A Nanobody Interface on the STAS Domain-Containing Protein from Actinoplanes

A single arginine carries the only positive charge in a patch of protein surface made largely of leucines. It sits in a loop of the STAS domain-containing protein from Actinoplanes, the target here, and the partner is a nanobody whose three variable loops (CDRs) cover that patch. No laboratory measurement stands behind this account: the structures are computed, and each effect is called from how a structure prediction model scores the interface.

Target sequence: MDQEHFTISSQPCRLNPDGIRECLILLTGEVDLAARDELRDTLLAVIDRERPDQLVVDLAEVTFLDSEAIGALLDGYLATLITRTVFQLTNANTMIRRVLQILDLQELLCPGS
Starting nanobody sequence: QVQLQESGGGLVQAGGSLRLSCAASEHLPKGSPLGWFRQAPGKEREFVAAILSVGPSAYYADSVKGRFTISRDNAKRTQYLQMSSLKPEDTAVYYCAARTIVRSGSYNTAEEYWGQGTQVTVSS

The two are predicted to dock like this:
Amino acid sequence: MDQEHFTISSQPCRLNPDGIRECLILLTGEVDLAARDELRDTLLAVIDRERPDQLVVDLAEVTFLDSEAIGALLDGYLATLITRTVFQLTNANTMIRRVLQILDLQELLCPGS
Amino acid sequence: QVQLQESGGGLVQAGGSLRLSCAASEHLPKGSPLGWFRQAPGKEREFVAAILSVGPSAYYADSVKGRFTISRDNAKRTQYLQMSSLKPEDTAVYYCAARTIVRSGSYNTAEEYWGQGTQVTVSS
Repeated sequence: MDQEHFTISSQPCRLNPDGIRECLILLTGEVDLAARDELRDTLLAVIDRERPDQLVVDLAEVTFLDSEAIGALLDGYLATLITRTVFQLTNANTMIRRVLQILDLQELLCPGS
Repeated sequence: QVQLQESGGGLVQAGGSLRLSCAASEHLPKGSPLGWFRQAPGKEREFVAAILSVGPSAYYADSVKGRFTISRDNAKRTQYLQMSSLKPEDTAVYYCAARTIVRSGSYNTAEEYWGQGTQVTVSS
């Protein structure tokens, strides 16, 4: 039996003291083609339903991120143009940071992460 | 401040094609989304398509998928929307949009830029 090696967890969105509504999505494990559709659908749903000021995807527990998963992240990023949501990636490990730099996507990385 | 200028709108028969262009007054940061929205009379503005300024990623509204293609020429600071198999329902004012992330302390913010719009009319 095949076993899923990833999780995608959307946290309750919060209104911080500065009046910024922030939604957080936690990714864990090996995020690849098996995760692509669920990741894309989760991102689009949060963006559309919550219309947050800020959407953060936390990569601290991600061990692998391939081109299919990056594609899903970029679908979410492009959809934030619809809602004026600021899209951020945080806590990427060294390998994932380098992949993002090679693709000219380092602007998505949060400075404080 | 970035200014966006649309061109290429007009009148076309159903089933026809048009190509819209959007020129930016300055280069945008890499990774900035570029997109098209449209607004038909009496309706809210709706998303059509967006593309990143780097890589092949593009995103389309379901209503135009397979018929419209967004592309860009970064050297000319121009994005294009190729519209094919046009239907009367595609009649709208088409707006070009761009967005940049502004990094600021603990939070990023975004600046948005909009064109003035170009009319597309599809007759039956």

Numbering runs sequentially along each chain, so the nanobody positions do not follow an antibody scheme. The arginine is target Arg84. Beside it, helices present Leu74, Tyr77, Leu78 and Leu81, with Asp75 adding a negative charge. Asp104 lies in a second loop, and Gln88 and the stretch from Leu109 to Pro111 form the far edge. In the starting nanobody, CDR1 places Lys30 in a salt bridge with Asp104. CDR2 lays Leu52 and Tyr59 over the leucines. CDR3 pairs Glu112 with Arg84, while the side chains of Arg99 and Arg103 hydrogen-bond to the target's backbone. Each variant below is built on the running best, which at first is the starting design.

(1) The first variant combines histidine in place of Lys30, serine in place of Ile51, valine in place of Tyr59 and isoleucine in place of Arg103. It scores level with the starting design, and none of the four mutations is kept. Lys30 forms a salt bridge with target Asp104, and His30 retains a hydrogen bond there. Residue 51 only grazes Leu78 in either form. Val59 leaves Leu44 and Ala79 but stays on Leu78 and reaches Ile82. Ile103 loses the hydrogen bonds of Arg103 to the backbone of Glu107 and Leu109, yet still rests on Pro111. Elsewhere, nanobody Ser57 gains a hydrogen bond to Asp75. Gains and losses may offset one another, but the mutations cannot be judged singly.

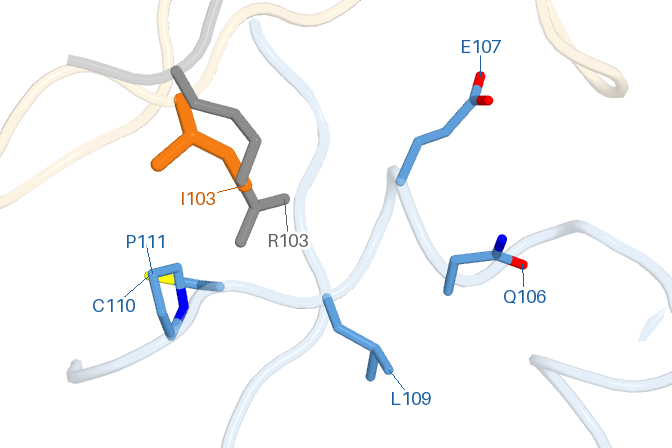
Isoleucine in place of Arg103, with the old side chain in gray, the new one in orange and target residues Gln106, Glu107, Leu109, Cys110 and Pro111 in blue. Here and below, any dashes link polar atoms that lie close in one sampled model; the description keeps to bonds found in a majority of the models.

(2) The next variant places threonine in place of Ala58, in CDR2. It is predicted to improve binding, and Thr58 is carried forward in the running best. The residue itself has only a marginal contact with target Leu78, before and after. Nearby, Ser57 gains a hydrogen bond to Asp75, while Arg99 loses one to the backbone of Thr80. These contacts do not clearly explain the gain.

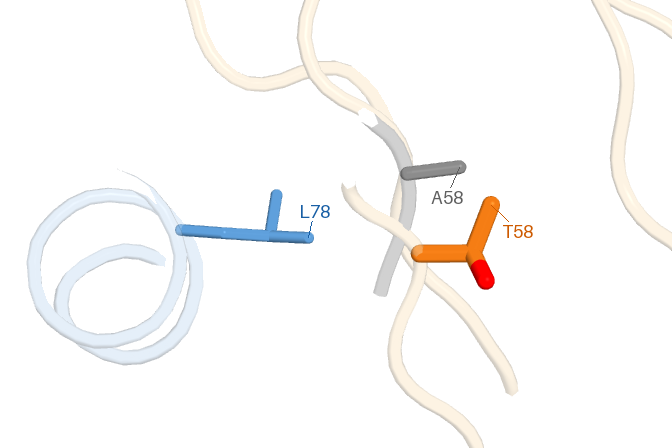
Threonine in place of Ala58, shown with target residue Leu78.

(3) Glutamine in place of Arg99, in CDR3, scores below the running best and is dropped. Arg99 lies against target Leu81 and Arg84, and its side chain hydrogen-bonds to the backbone of Arg84 and Thr85. Gln99 keeps only the bond to Thr85. The likely reason is reach, since glutamine is shorter than arginine and covers less of this surface.

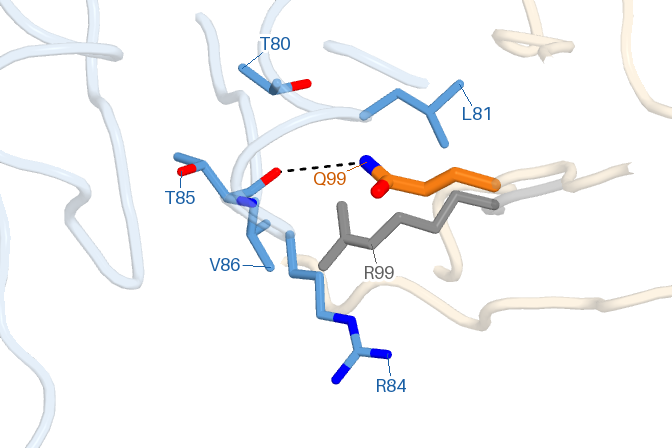
Glutamine in place of Arg99, shown with target residues Thr80, Leu81, Arg84, Thr85 and Val86.

(4) With phenylalanine in place of Leu52, in CDR2, the variant scores far below the running best, and Leu52 stays. Leu52 sits on target Leu74, Tyr77 and Leu78, and Phe52 touches the same three residues. Away from the mutation, Arg99 exchanges its hydrogen bond to the backbone of Arg84 for one to the backbone of Thr80. The contacts alone do not account for so large a drop, although the bulk of an aromatic ring may fit poorly here.

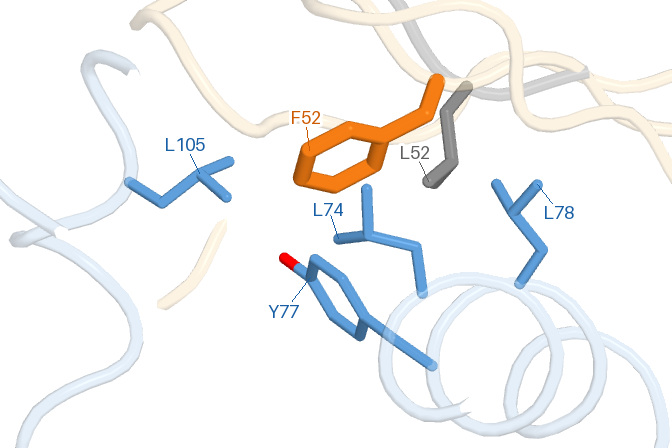
Phenylalanine in place of Leu52, shown with target residues Leu74, Tyr77, Leu78 and Leu105.

(5) Glutamine in place of Glu112, in CDR3, leaves the predicted binding essentially unchanged, so the running best stands. Glu112 forms a salt bridge with target Arg84 and rests against it. Gln112 has no charge to offer and gives up that pairing, but its side chain hydrogen-bonds to the backbone of Leu81. The new bond may make up for the lost one.

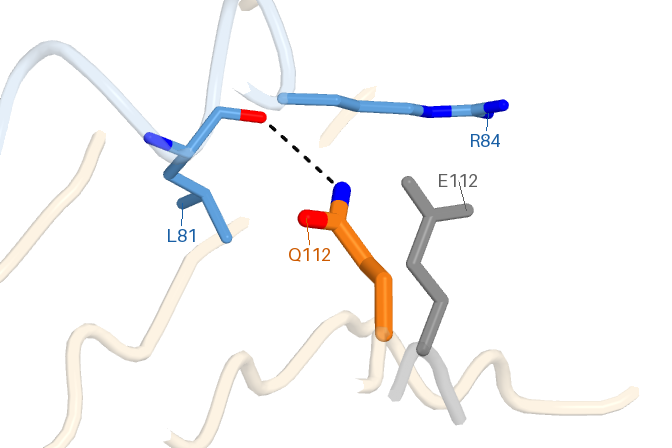
Glutamine in place of Glu112, shown with target residues Leu81 and Arg84.

(6) Tyrosine in place of Pro33, in CDR1, is predicted to weaken binding, and Pro33 remains. Pro33 rests on target Tyr77 and Leu81. Tyr33 keeps both, adds Leu78, and hydrogen-bonds to Thr80 and to the backbone of Leu81. Against these gains, Ser57 loses its hydrogen bond to Asp75, and nanobody Arg45 comes close to target Arg84. Repulsion between the two positive charges may be part of the cost.

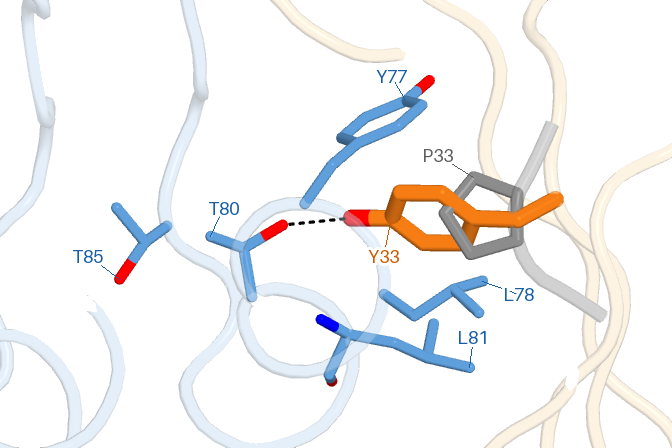
Tyrosine in place of Pro33, shown with target residues Tyr77, Leu78, Thr80, Leu81 and Thr85.

(7) This variant carries tyrosine in place of Gly31, tryptophan in place of Leu52, tyrosine in place of Arg99 and phenylalanine in place of Arg103. It scores far below the running best, and all four mutations are discarded. In the running best, Gly31 lightly touches target Tyr77, Leu52 covers Leu74, Tyr77 and Leu78, Arg99 holds Leu81, Arg84 and Thr85, and Arg103 bonds to the backbone of Leu109 and rests on Pro111. The variant's placement is too uncertain for new contacts to be read. Adding aromatic bulk while removing two positive charges may be what the site tolerates badly, but the mutations cannot be separated.

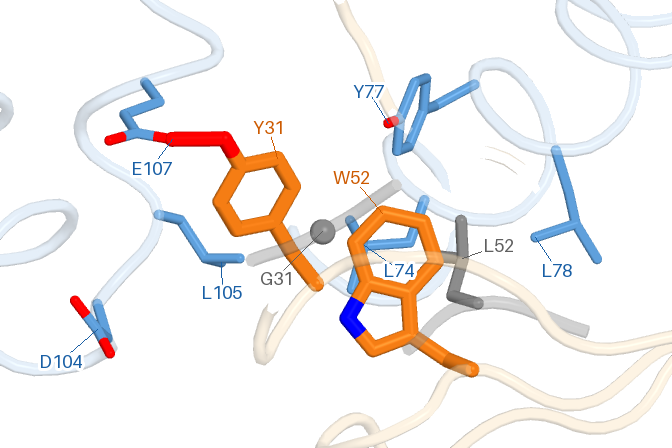
Tryptophan in place of Leu52 and tyrosine in place of Gly31, shown with target residues Leu74, Tyr77, Leu78, Asp104, Leu105 and Glu107.

(8) Serine in place of Thr109, in CDR3, scores on a par with the running best, which is retained. Both residues make only a glancing contact with target Val86. They are also alike in being small and polar, which probably explains why little changes.

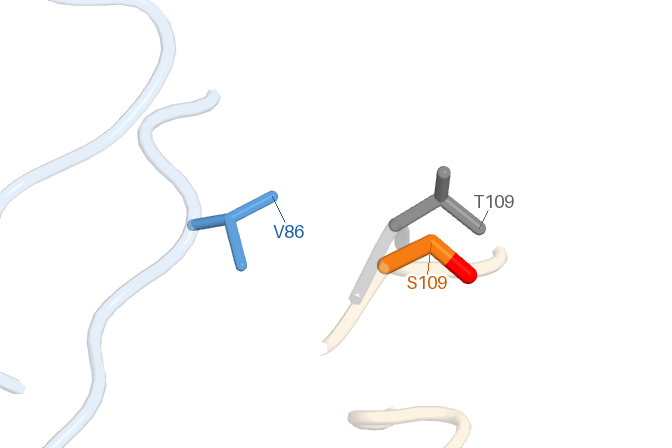
Serine in place of Thr109, shown with target residue Val86.

(9) Isoleucine in place of Leu52 is predicted to impair binding, and leucine is kept. Ile52 still meets target Leu74, Tyr77 and Leu78, so the list of contacts does not show the cause. The two side chains are equal in size but branch at different points, and shape may therefore matter here.

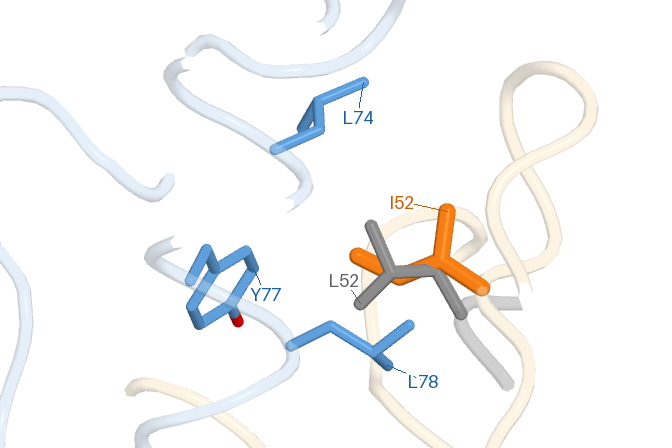
Isoleucine in place of Leu52, shown with target residues Leu74, Tyr77 and Leu78.

(10) Tryptophan in place of Gly31, tyrosine in place of Leu52, leucine in place of Asn108 and tyrosine in place of Glu112 are made together. The variant scores far below the running best, and nothing from it is carried on. Trp31 moves onto target Leu74 and Leu105 and hydrogen-bonds to the backbone of Leu103. Tyr52 keeps the three contacts of Leu52 and adds hydrogen bonds to the backbone of Leu74 and Leu78. Leu108 stays on Gln88 and reaches Pro111. Tyr112 rests on Leu81 and Arg84 but loses the salt bridge of Glu112. Meanwhile Arg99 leaves Arg84 and bonds to the backbone of Tyr77 and Thr80. The new contacts do not explain the fall, and no one mutation can be blamed.

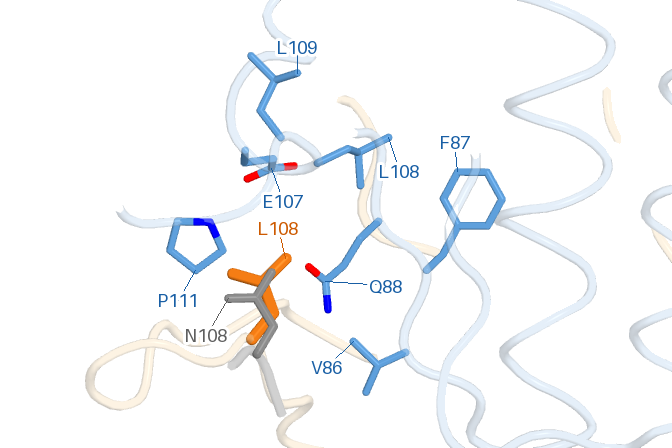
Leucine in place of Asn108, shown with target residues Val86, Phe87, Gln88, Glu107, Leu108, Leu109 and Pro111.

(11) Tryptophan in place of Arg99 is predicted to weaken binding severely, so arginine is retained. Arg99 lies along target Leu81 and Arg84 and hydrogen-bonds to the backbone of Arg84 and Thr85. For Trp99 the model gives no placement firm enough to interpret. A plausible cause is the exchange of a long, charged chain for a bulky, uncharged ring system.

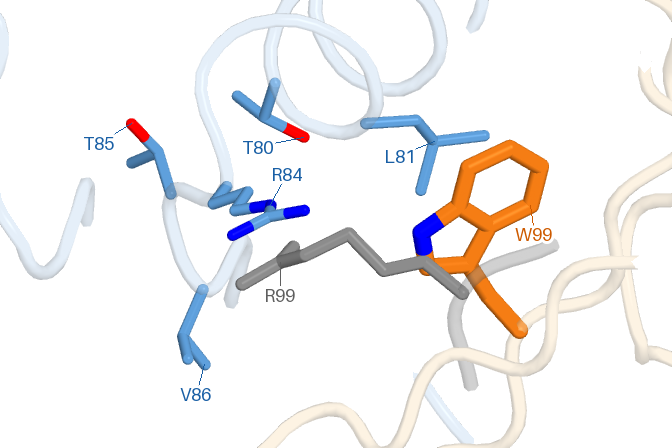
Tryptophan in place of Arg99, shown with target residues Thr80, Leu81, Arg84, Thr85 and Val86.

(12) When phenylalanine stands in place of Thr109, the variant scores below the running best and is set aside. Phe109 makes no more of target Val86 than Thr109 does, which is a marginal touch. Arg99 again trades its bond to the backbone of Arg84 for one to that of Thr80. The large ring perhaps brings bulk without earning any contact in return.

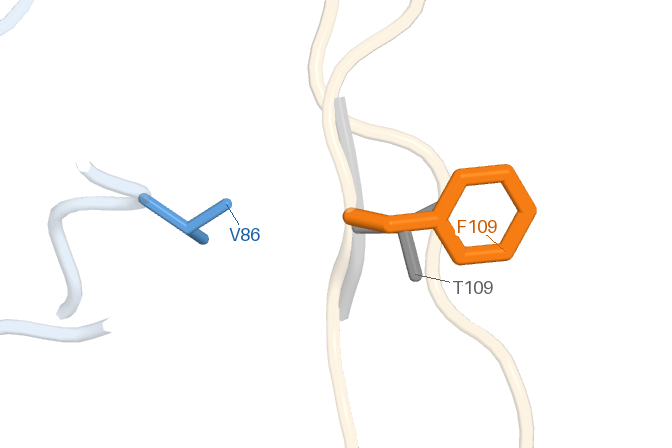
Phenylalanine in place of Thr109, shown with target residue Val86.

(13) Tryptophan in place of Ile101, in CDR3, is predicted to impair binding, and Ile101 stays. Ile101 sits on target Tyr77 and Leu108. Trp101 keeps Leu108 and gains Glu107 but leaves Tyr77. Around it, Arg103 loses its hydrogen bond to the backbone of Leu109, and Arg99 exchanges Arg84 for Thr80. Ser57 gives up its bond to Asp75, though it now rests on Leu74. The larger side chain may be disturbing its neighbors.

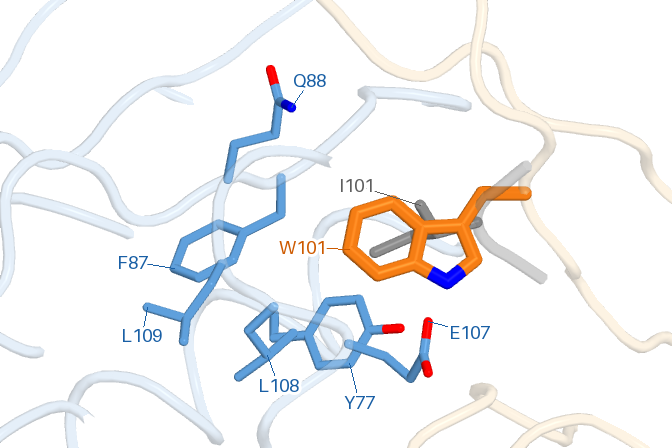
Tryptophan in place of Ile101, shown with target residues Tyr77, Phe87, Gln88, Glu107, Leu108 and Leu109.

(14) Leucine in place of Ala50, in CDR2, scores far below the running best, and alanine is kept. Ala50 rests directly on target Leu78. The position of Leu50 is not predicted reliably, so its contacts cannot be described. The added size may simply be too much for a spot where alanine already touches the target.

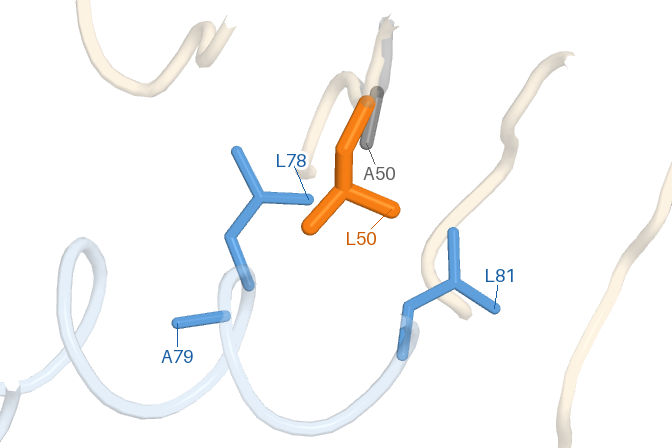
Leucine in place of Ala50, with the variant laid onto the earlier design's pose and target residues Leu78, Ala79 and Leu81 shown.

(15) Alanine in place of Pro33 scores above the running best, and Ala33 now joins Thr58 in it. Ala33 stays on target Leu81 but gives up the contact of Pro33 with Tyr77. In CDR2, Val54 comes to rest on Asp104, Tyr59 reaches Leu44 while leaving Ile82, and Ser57 exchanges its hydrogen bond to Asp75 for contact with Leu74. The smaller side chain may let CDR2 settle differently on the helices.

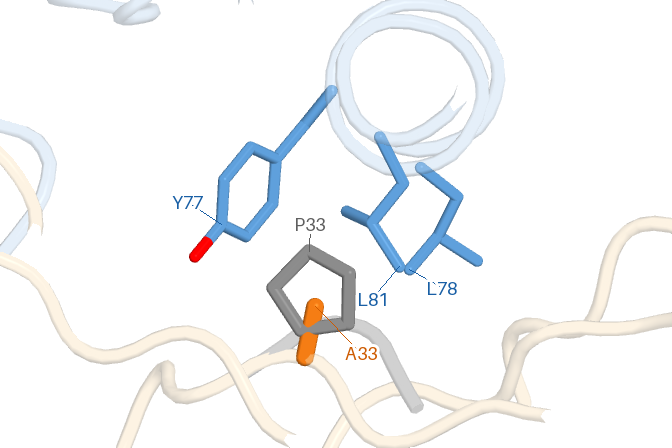
Alanine in place of Pro33, shown with target residues Tyr77, Leu78 and Leu81.

(16) This variant brings together tryptophan in place of Ser32, proline in place of Leu52, proline in place of Arg99 and arginine in place of Ser106. It is predicted to weaken binding by a wide margin, and all four are rejected. Beforehand, Ser32 grazes target Tyr77 and Ser106 grazes Cys110 and Pro111. Leu52 covers Leu74, Tyr77 and Leu78, while Arg99 bonds to the backbone of Thr80, Arg84 and Thr85. No dependable arrangement is predicted afterward. Proline cannot supply the side-chain hydrogen bonds of Arg99, which may contribute, but the four effects are not separable.

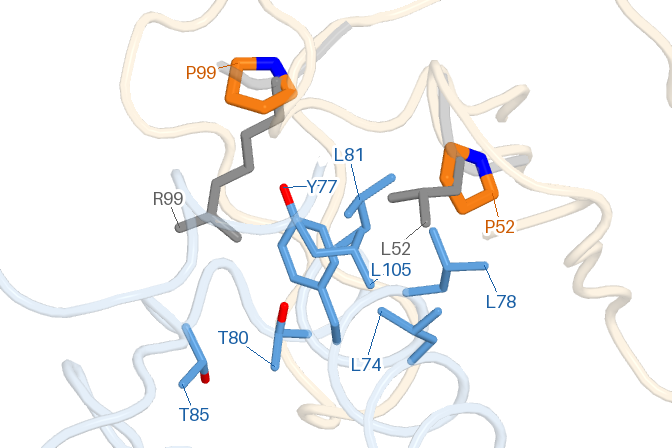
Proline in place of Arg99 and of Leu52, with the variant laid onto the earlier design's pose and target residues Leu74, Tyr77, Leu78, Thr80, Leu81, Thr85 and Leu105 shown.

(17) Methionine in place of Leu52, histidine in place of Ser57, leucine in place of Asn108 and serine in place of Thr109 are combined. The variant is predicted to strengthen binding, and all four mutations enter the running best. Met52 covers the same target residues as Leu52. Ser57 touches only Leu74, whereas His57 also meets Gly71, hydrogen-bonds to its backbone and bonds to Asp75. Leu108 gives up the hydrogen bonds of Asn108 to Gln88 and Glu107 but rests on Gln88, Cys110 and Pro111. Ser109 still only brushes Val86, and Arg99 lets go of Arg84. The new polar contacts of His57 may help, but the gain belongs to the set.

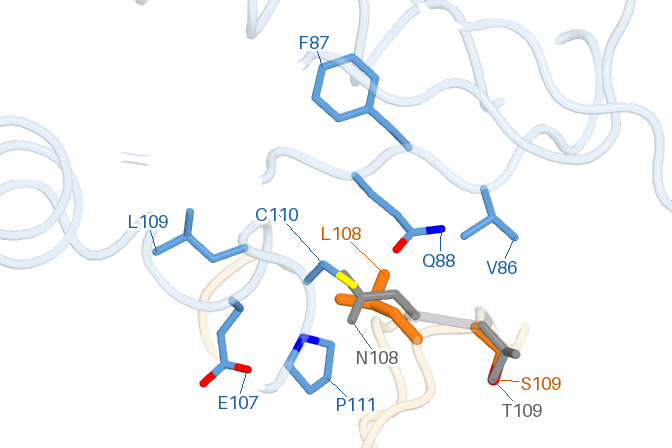
Leucine in place of Asn108 and serine in place of Thr109, shown with target residues Val86, Phe87, Gln88, Glu107, Leu109, Cys110 and Pro111.

(18) Isoleucine in place of Tyr59, in CDR2, scores below the running best, and tyrosine is retained. Tyr59 spreads over target Leu44, Asp75, Leu78 and Ala79, while Ile59 holds only Asp75 and Leu78. Arg99 returns to Arg84, but Ala33 loses Leu81. The smaller side chain probably covers too little of the helical surface.

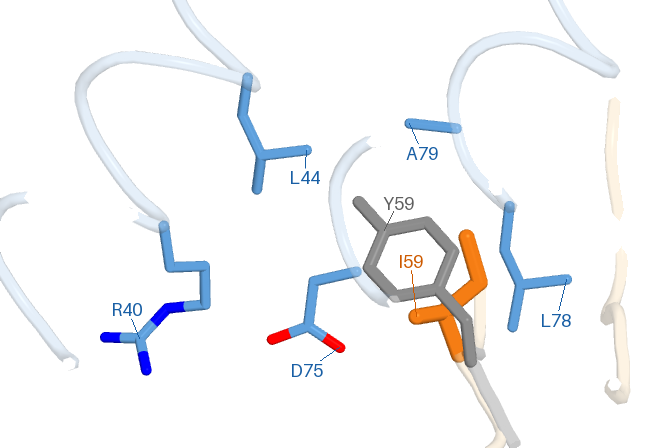
Isoleucine in place of Tyr59, shown with target residues Arg40, Leu44, Asp75, Leu78 and Ala79.

The best design overall is therefore the running best that variant 17 establishes. It carries Ala33, Met52, His57, Thr58, Leu108 and Ser109, and it scores far above the starting nanobody.

Final nanobody sequence: QVQLQESGGGLVQAGGSLRLSCAASEHLPKGSALGWFRQAPGKEREFVAAIMSVGPHTYYADSVKGRFTISRDNAKRTQYLQMSSLKPEDTAVYYCAARTIVRSGSYLSAEEYWGQGTQVTVSS

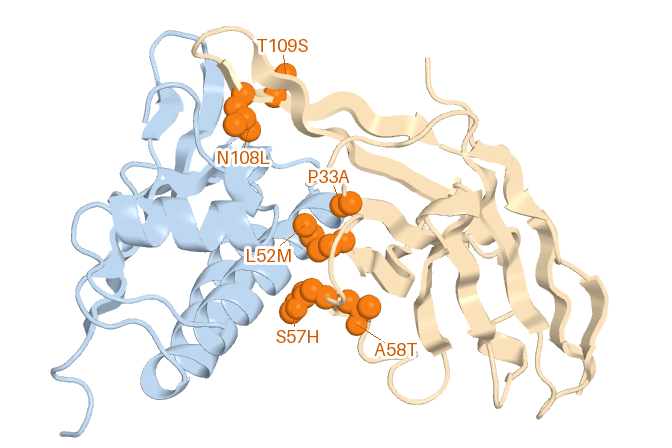
The whole final complex, with the target in pale blue, the nanobody in pale orange and the side chains that differ from the start as orange spheres.

What this target wants from a binder can be stated only as what the predictions favor. Over Leu74, Tyr77 and Leu78, they favor a flexible aliphatic side chain at position 52. Leucine serves well, and methionine is accepted within a successful set. Isoleucine scores lower and phenylalanine far lower, while tryptophan, tyrosine and proline appear only in combinations that fail. Close to the same helix, small residues are preferred: alanine at position 50 rather than leucine, and alanine at 33 rather than proline or tyrosine. Tyrosine at 59 is favored over isoleucine for its broader cover, though valine passes without loss in a mixed variant.

Position 99 calls for arginine, whose long side chain reaches the backbone around Thr80 and Thr85 in the final model. Glutamine and tryptophan each score lower there. Near Arg84, glutamate and glutamine at 112 serve about equally well, so the salt bridge does not appear essential. Opposite Asp75, histidine at 57 is promising but untested alone. Lys30 and Arg103 form salt bridges with Asp104 and Glu107 in the final model, yet replacing both within one mixed variant costs nothing overall, so their individual worth stays open.

At the edges, threonine at 58 improves on alanine for reasons the contacts do not show. Isoleucine at 101 is preferred to tryptophan, and position 109 favors a small polar residue over phenylalanine. Leucine at 108 appears in one variant that gains and one that fails, so it remains unproven. The main thing to avoid is bulk pressed against the helices, even where it appears to add contacts.